User: The target is a glutaredoxin domain-containing protein from Bacillales.

Target sequence: MKLYTKTICPKCLWVKSELENAGLAADLVNIDHDEEAKQAIVNAGFLSVPVLEADGKMIGDVKEIVSHIELIAQ

Starting nanobody sequence: QVQLVESGGGLVQAGGSLRLSCAASGFVLNIIGMGWYRQAPGKQRELVAAIFDDGFTLYADFVEGRFTISRGNAKNTVYLQMNSLSVEDTAVYYCATLILLAPEVVRRYWGQGTQVTVSS

Co-folded model of the target and the binder:
Amino acid sequence: MKLYTKTICPKCLWVKSELENAGLAADLVNIDHDEEAKQAIVNAGFLSVPVLEADGKMIGDVKEIVSHIELIAQ
Amino acid sequence: QVQLVESGGGLVQAGGSLRLSCAASGFVLNIIGMGWYRQAPGKQRELVAAIFDDGFTLYADFVEGRFTISRGNAKNTVYLQMNSLSVEDTAVYYCATLILLAPEVVRRYWGQGTQVTVSS
Repeated sequence: MKLYTKTICPKCLWVKSELENAGLAADLVNIDHDEEAKQAIVNAGFLSVPVLEADGKMIGDVKEIVSHIELIAQ
Repeated sequence: QVQLVESGGGLVQAGGSLRLSCAASGFVLNIIGMGWYRQAPGKQRELVAAIFDDGFTLYADFVEGRFTISRGNAKNTVYLQMNSLSVEDTAVYYCATLILLAPEVVRRYWGQGTQVTVSS
């Protein structure tokens, strides 16, 4: 899984903590330092972070991201 | 270390209300956010509500406007006002907090839980 983040992002840190608490691994990609990653989420229709990429699907709502993490952590 | 103490749980009739409280003690600086989770017997833990240091709130869909999360004047306290309770809300409710320890380094702390039981 990949988690798109930016510098100083409380919601990103909340999602990161959800992943850690669930024992799940994700590659963190800071879009402030990666223009290709930034363009990727913009092309997928997301204007902000966090964005979780899992199985080729992107999820950009914190509530939906947390629900997805809870589901796959079973 | 951070200690979280939940209170306000108990037995309530369907349609009733409860107010949960959670106070963080110990190292309480740089709280990014606080929230409530619940776990019913035989079910997985699920997010109920969260409130961030910038005032942003989020609620699970099952809340349906019945619950309100808020912070106390002391930044280390969070409340969950639960109205119109039903038997499906019966669970152990856990307080959680996220604390920034260093740049990009966070730690989540959990309370021990408070039981909410809704009788029909």

Expert: All structures and binding effects here are inferred by computation, not measured.

User: The first step is L to Y at position 98, in the binder's CDR3, where leucine rests against target L13, W14 and S17. What is the expected binding outcome?

Expert: Probably greatly diminished binding. No reliable bound arrangement emerges, so the starting design remains the baseline. A rigid tyrosine ring may be too large for the space against this target helix.

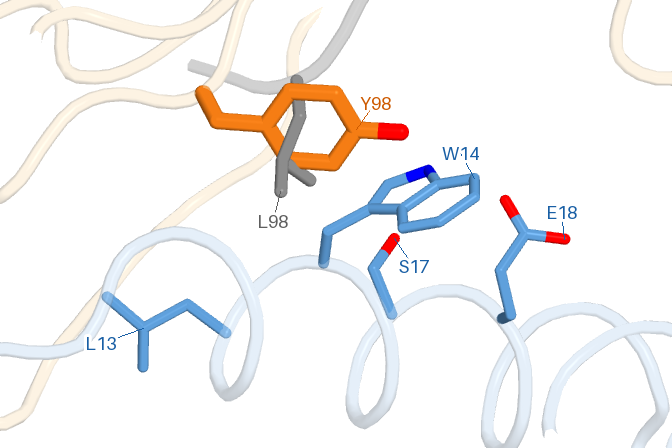
L to Y at position 98, with the old side chain gray, the new one orange, and target L13, W14, S17 and E18 blue. Here and below, any dashes link polar atoms that lie close in one sampled model; the description keeps to bonds found in a majority of the models.

User: In CDR3, the backbone of E104 hydrogen-bonds to target K16. Does a variant with E to Y at position 104 lose affinity?

Expert: No, predicted affinity is preserved, and the baseline stays. Tyrosine lies against target T7 and hydrogen-bonds to target N30, apparently an even trade for the old contact.

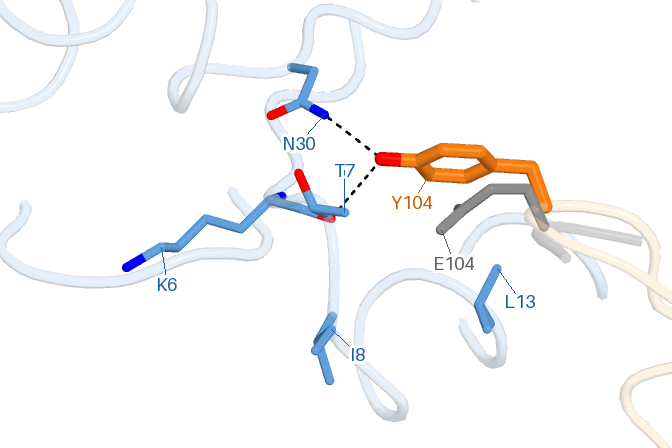
E to Y at position 104, with target T7, I8, L13 and N30.

User: Binder Y59, in CDR2, grazes target K63. R108, in CDR3, lies against target W14 and E18, hydrogen-bonds to S17 and the W14 backbone, and forms a salt bridge with E18. How would Y to E at position 59 with R to N at position 108 change the interaction?

Expert: It is predicted to weaken it severely, leaving no dependable complex. Short, neutral asparagine cannot make the salt bridge, which is a plausible cause, though the glutamate may contribute.

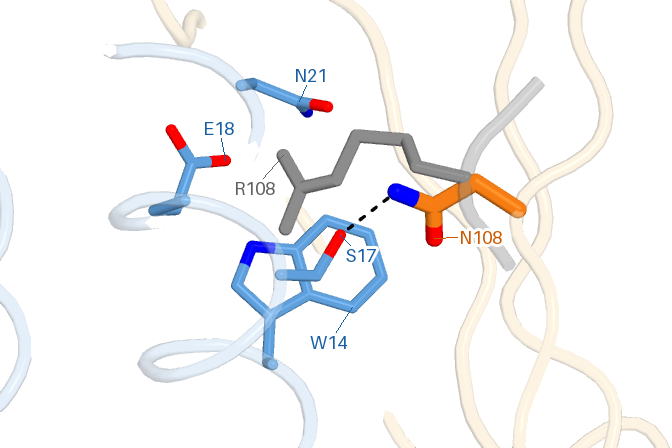
R to N at position 108, with target W14, S17, E18 and N21.

User: What is the expected outcome of G to L at position 33 with L to T at position 98? G33, in CDR1, only brushes target W14, while L98 meets target L13, W14 and S17.

Expert: Probably unchanged binding, so neither is kept. Binder L33, L47 and L58 now press on W14, while T98 hardly reaches the helix, and Y37 and R108 lose their W14 contacts. The gains and losses around the tryptophan may cancel.

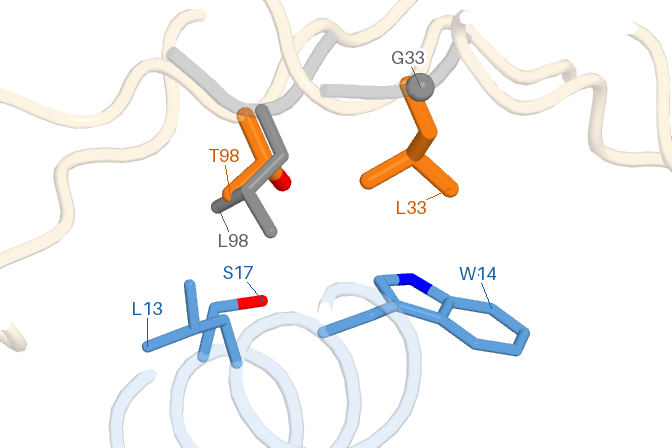
G to L at position 33 and L to T at position 98, with target L13, W14 and S17.

User: L58, in CDR2, touches target V62, and R108 holds target W14, S17 and E18. Does L to V at position 58 with R to K at position 108 cost affinity?

Expert: No, modelled affinity is about the same, and the baseline stands. V58 shifts to target K63. Lysine retains the hydrogen bonds and the E18 salt bridge, suggesting that another long, positive side chain can serve here. Elsewhere, binder R45 pairs with target E70, while I32 and L98 lose some packing.

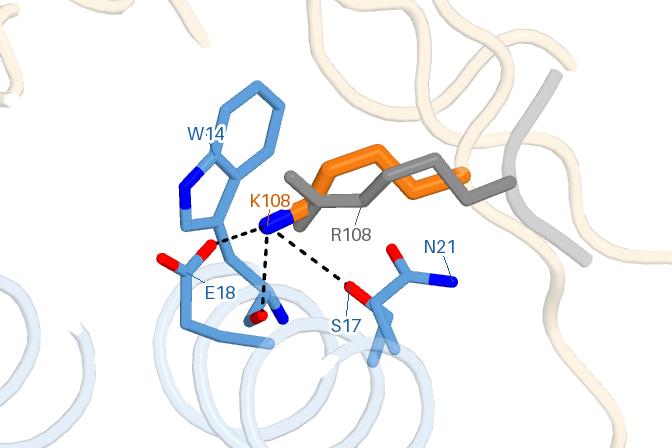
R to K at position 108, with target W14, S17, E18 and N21.

User: In CDR1, I32 sits against target P10 and L13, and M34 skims target W14. How would I to W at position 32 with M to D at position 34 change the interaction?

Expert: It would be expected to weaken it sharply, with no credible docking. Tryptophan may crowd the helix, and aspartate may put charge where a nanobody usually has a hydrophobic core. The two effects cannot be separated here.

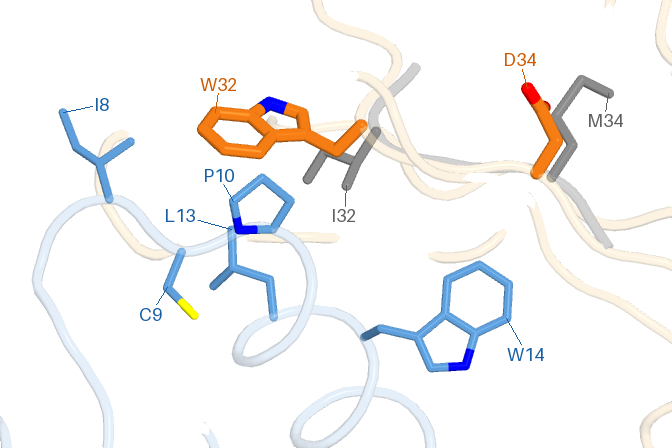
I to W at position 32 and M to D at position 34, with target P10, L13 and W14.

User: What is the expected outcome of V to H at position 106 with R to W at position 108? In CDR3, the valine contacts target L13, and the arginine engages W14, S17 and E18.

Expert: Probably much weaker binding, and the binder cannot be placed with confidence. Tryptophan brings bulk and no charge to pair with E18, which could explain it, but histidine may also fit poorly beside L13.

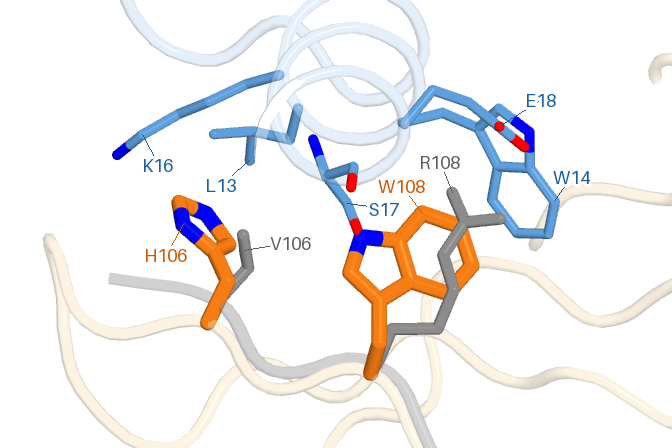
V to H at position 106 and R to W at position 108, laid onto the earlier design's pose, with target L13, W14, S17 and E18.

User: Binder L58 touches target V62, and V106 touches target L13. Does a variant with L to V at position 58 and V to T at position 106 lose affinity?

Expert: No, it gains predicted affinity and becomes the baseline. V58 meets both V62 and K63 of the target, while T106 keeps the L13 contact. Threonine has valine's shape with a hydroxyl that may suit a partly exposed site. Neither mutation appears alone, so the credit belongs to the pair.

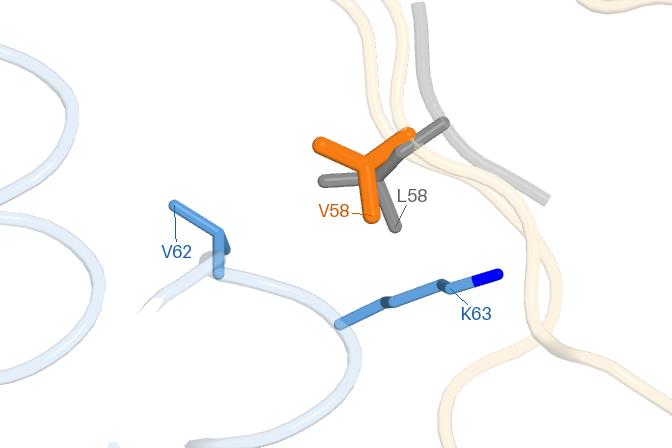
L to V at position 58, with target V62 and K63.

User: L29, in CDR1, makes no lasting contact with the target. How would L to S at position 29 change the interaction?

Expert: It is predicted to strengthen it, and the mutation is carried forward. Serine makes no lasting contact either, so the contacts do not explain the gain. An effect on the loop's shape is possible.

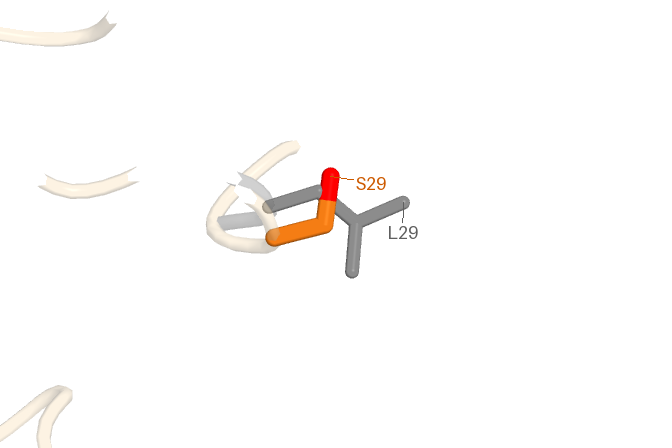
L to S at position 29, with no target residue near enough to draw.

User: What is the expected outcome of G to M at position 33, where the CDR1 glycine scarcely reaches target W14?

Expert: Probably improved binding, and this becomes the baseline. M33 and framework L47 now lie against W14, and framework Y37 switches from packing against it to hydrogen-bonding with it, although V58 loses target V62. Flexible methionine likely fills space beside the ring. Leucine reaches W14 too, but the accompanying mutation at position 98 may mask any benefit.

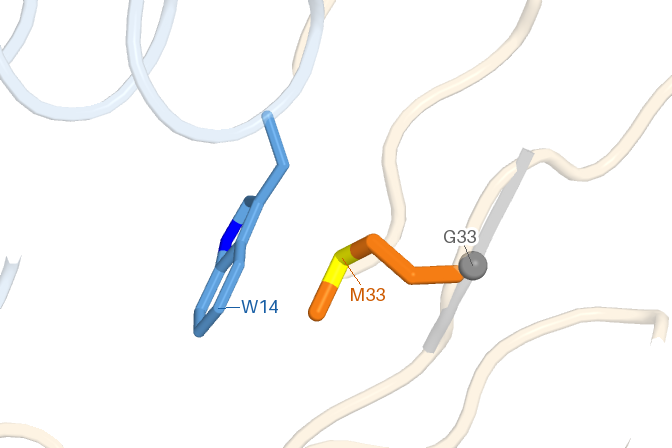
G to M at position 33, with target W14.

User: Binder N30, in CDR1, and D53, in CDR2, have no consistent target contacts. Does N to G at position 30 with D to S at position 53 cost affinity?

Expert: No, computed affinity is preserved, and the baseline is unchanged. Neither new residue engages the target, which probably explains the lack of effect.

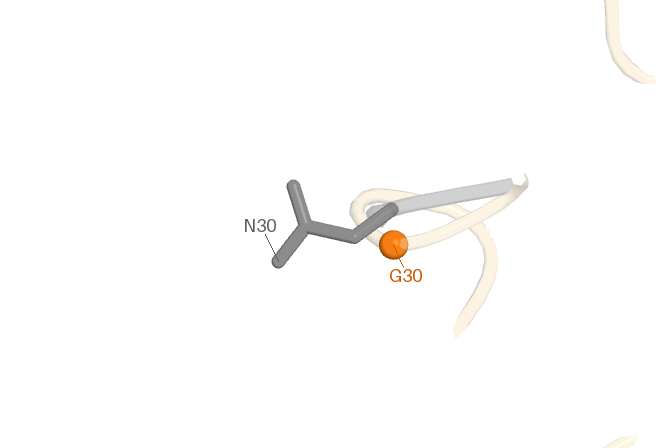
N to G at position 30, with no target residue close enough to show.

User: I32, in CDR1, covers target P10 and L13, while L100, in CDR3, just grazes L13. How would I to T at position 32 with L to W at position 100 change the interaction?

Expert: It is predicted to weaken it, so both are dropped. W100 settles against L13, and binder E104 gains hydrogen bonds to target K16 and N30, but T32 loses steady contact. The additions may not repay the loss of isoleucine's hydrophobic packing, though neither mutation is isolated.

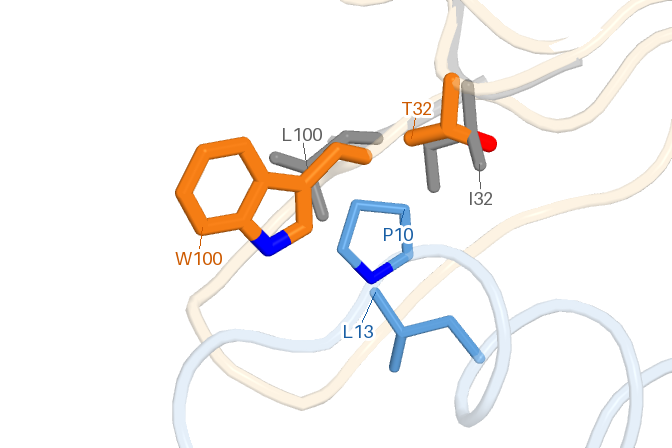
I to T at position 32 and L to W at position 100, with target P10 and L13.

User: Binder R108 now rests on target S17, hydrogen-bonds to it and forms a salt bridge with E18. What is the expected outcome of R to H at position 108?

Expert: Probably diminished binding, so arginine stays. Histidine exchanges those contacts for a hydrogen bond to target N21. It is shorter and mostly neutral, so this single mutation suggests that reach and positive charge matter here, consistent with lysine being tolerated.

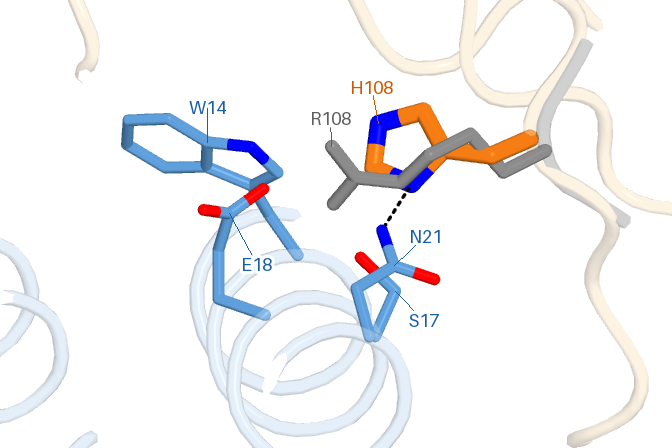
R to H at position 108, with target W14, S17, E18 and N21.

User: M33, in CDR1, and A50, in CDR2, both touch target W14. Does a variant with M to W at position 33 and A to M at position 50 lose affinity?

Expert: Yes, predicted affinity falls, and the baseline holds. Both new residues still touch W14, and the binder's Y59 backbone gains a hydrogen bond to target K63. However, binder Y37 loses its hydrogen bonds to W14 and E18, along with its packing against E18. The combined bulk may push it out of place.

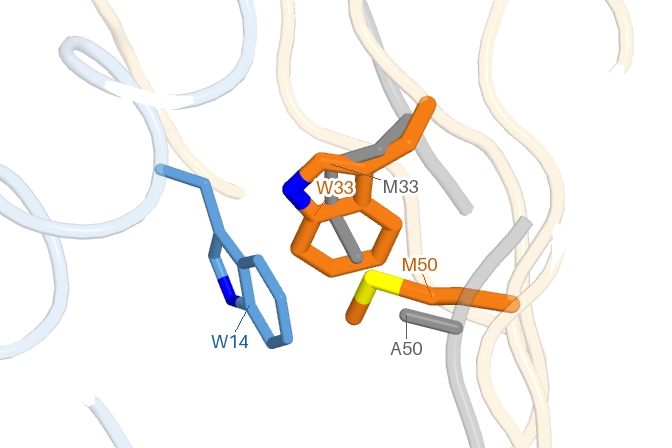
M to W at position 33 and A to M at position 50, with target W14.

User: F52, in CDR2, nestles among target P10, K11 and W14, while R108 holds target S17 and E18. How would F to R at position 52 with R to H at position 108 change the interaction?

Expert: It would be expected to weaken it drastically, with no trustworthy complex. The loss exceeds that from histidine alone, suggesting that R52 adds harm, perhaps by removing aromatic packing and placing a positive charge near K11.

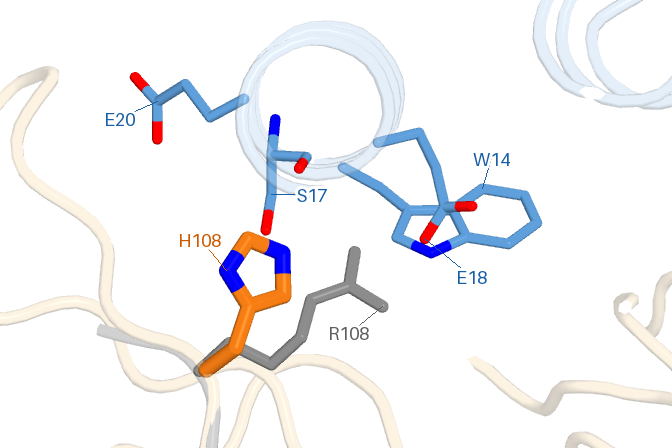
R to H at position 108, laid onto the earlier design's pose, with target W14, S17, E18 and E20.

User: Binder E104 now hydrogen-bonds to the backbone of I8, in a target loop. What is the expected outcome of E to M at position 104?

Expert: Probably unchanged binding, so glutamate remains. Methionine leans on target L13 instead. As with tyrosine, this position seems able to swap partners at little cost.

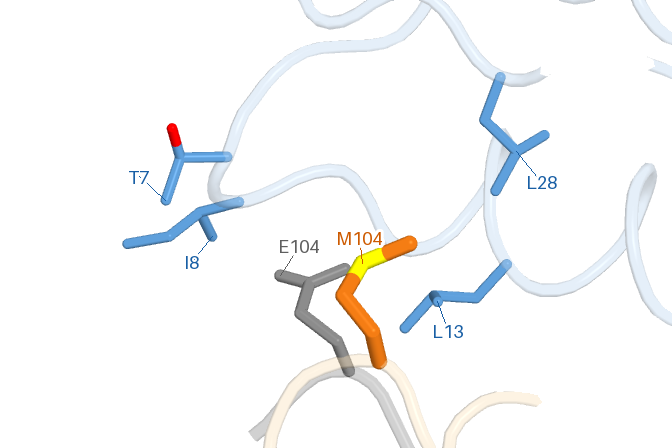
E to M at position 104, with target T7, I8, L13 and L28.

User: Which design is best overall, and what does this target want from a binder?

Expert: The best design is: QVQLVESGGGLVQAGGSLRLSCAASGFVSNIIMMGWYRQAPGKQRELVAAIFDDGFTVYADFVEGRFTISRGNAKNTVYLQMNSLSVEDTAVYYCATLILLAPEVTRRYWGQGTQVTVSS

It carries L to S at position 29, G to M at position 33, L to V at position 58 and V to T at position 106. Its predicted binding is far better than the start's, and its interface is modelled with confidence.

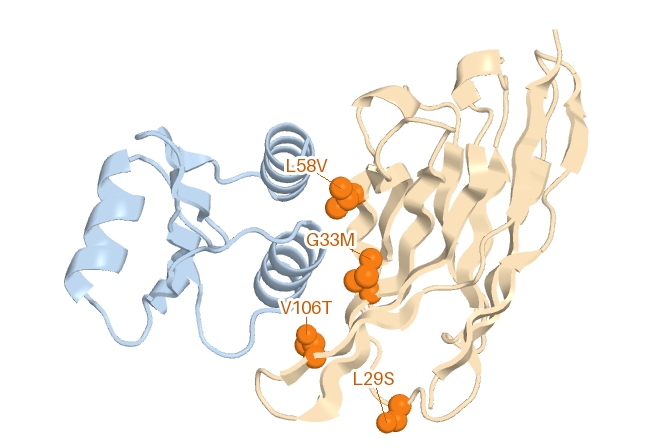
The whole final complex, with the target pale blue, the binder pale orange and the side chains that differ from the start as orange spheres.

The predictions favor a hydrophobic pocket around target W14, built from binder M33, L47, A50, F52, V58 and L98, with Y37 hydrogen-bonding to target W14 and E18. Beside it, they favor hydrophobic I32 against target P10 and L13, and a long, positive side chain at position 108 for target S17 and E18. Binder D61 supplies another salt bridge, to target K63. Compact V58 and T106 are favored as a pair, as is serine at position 29, away from the interface, while position 104 accepts varied chemistry.

The predictions argue against tyrosine at position 98 and against giving up the positive charge at 108. With less certainty, because the mutations come in pairs, they also disfavor tryptophan or threonine at 32, charge at 34 or 52, and enlarging M33 and A50 together.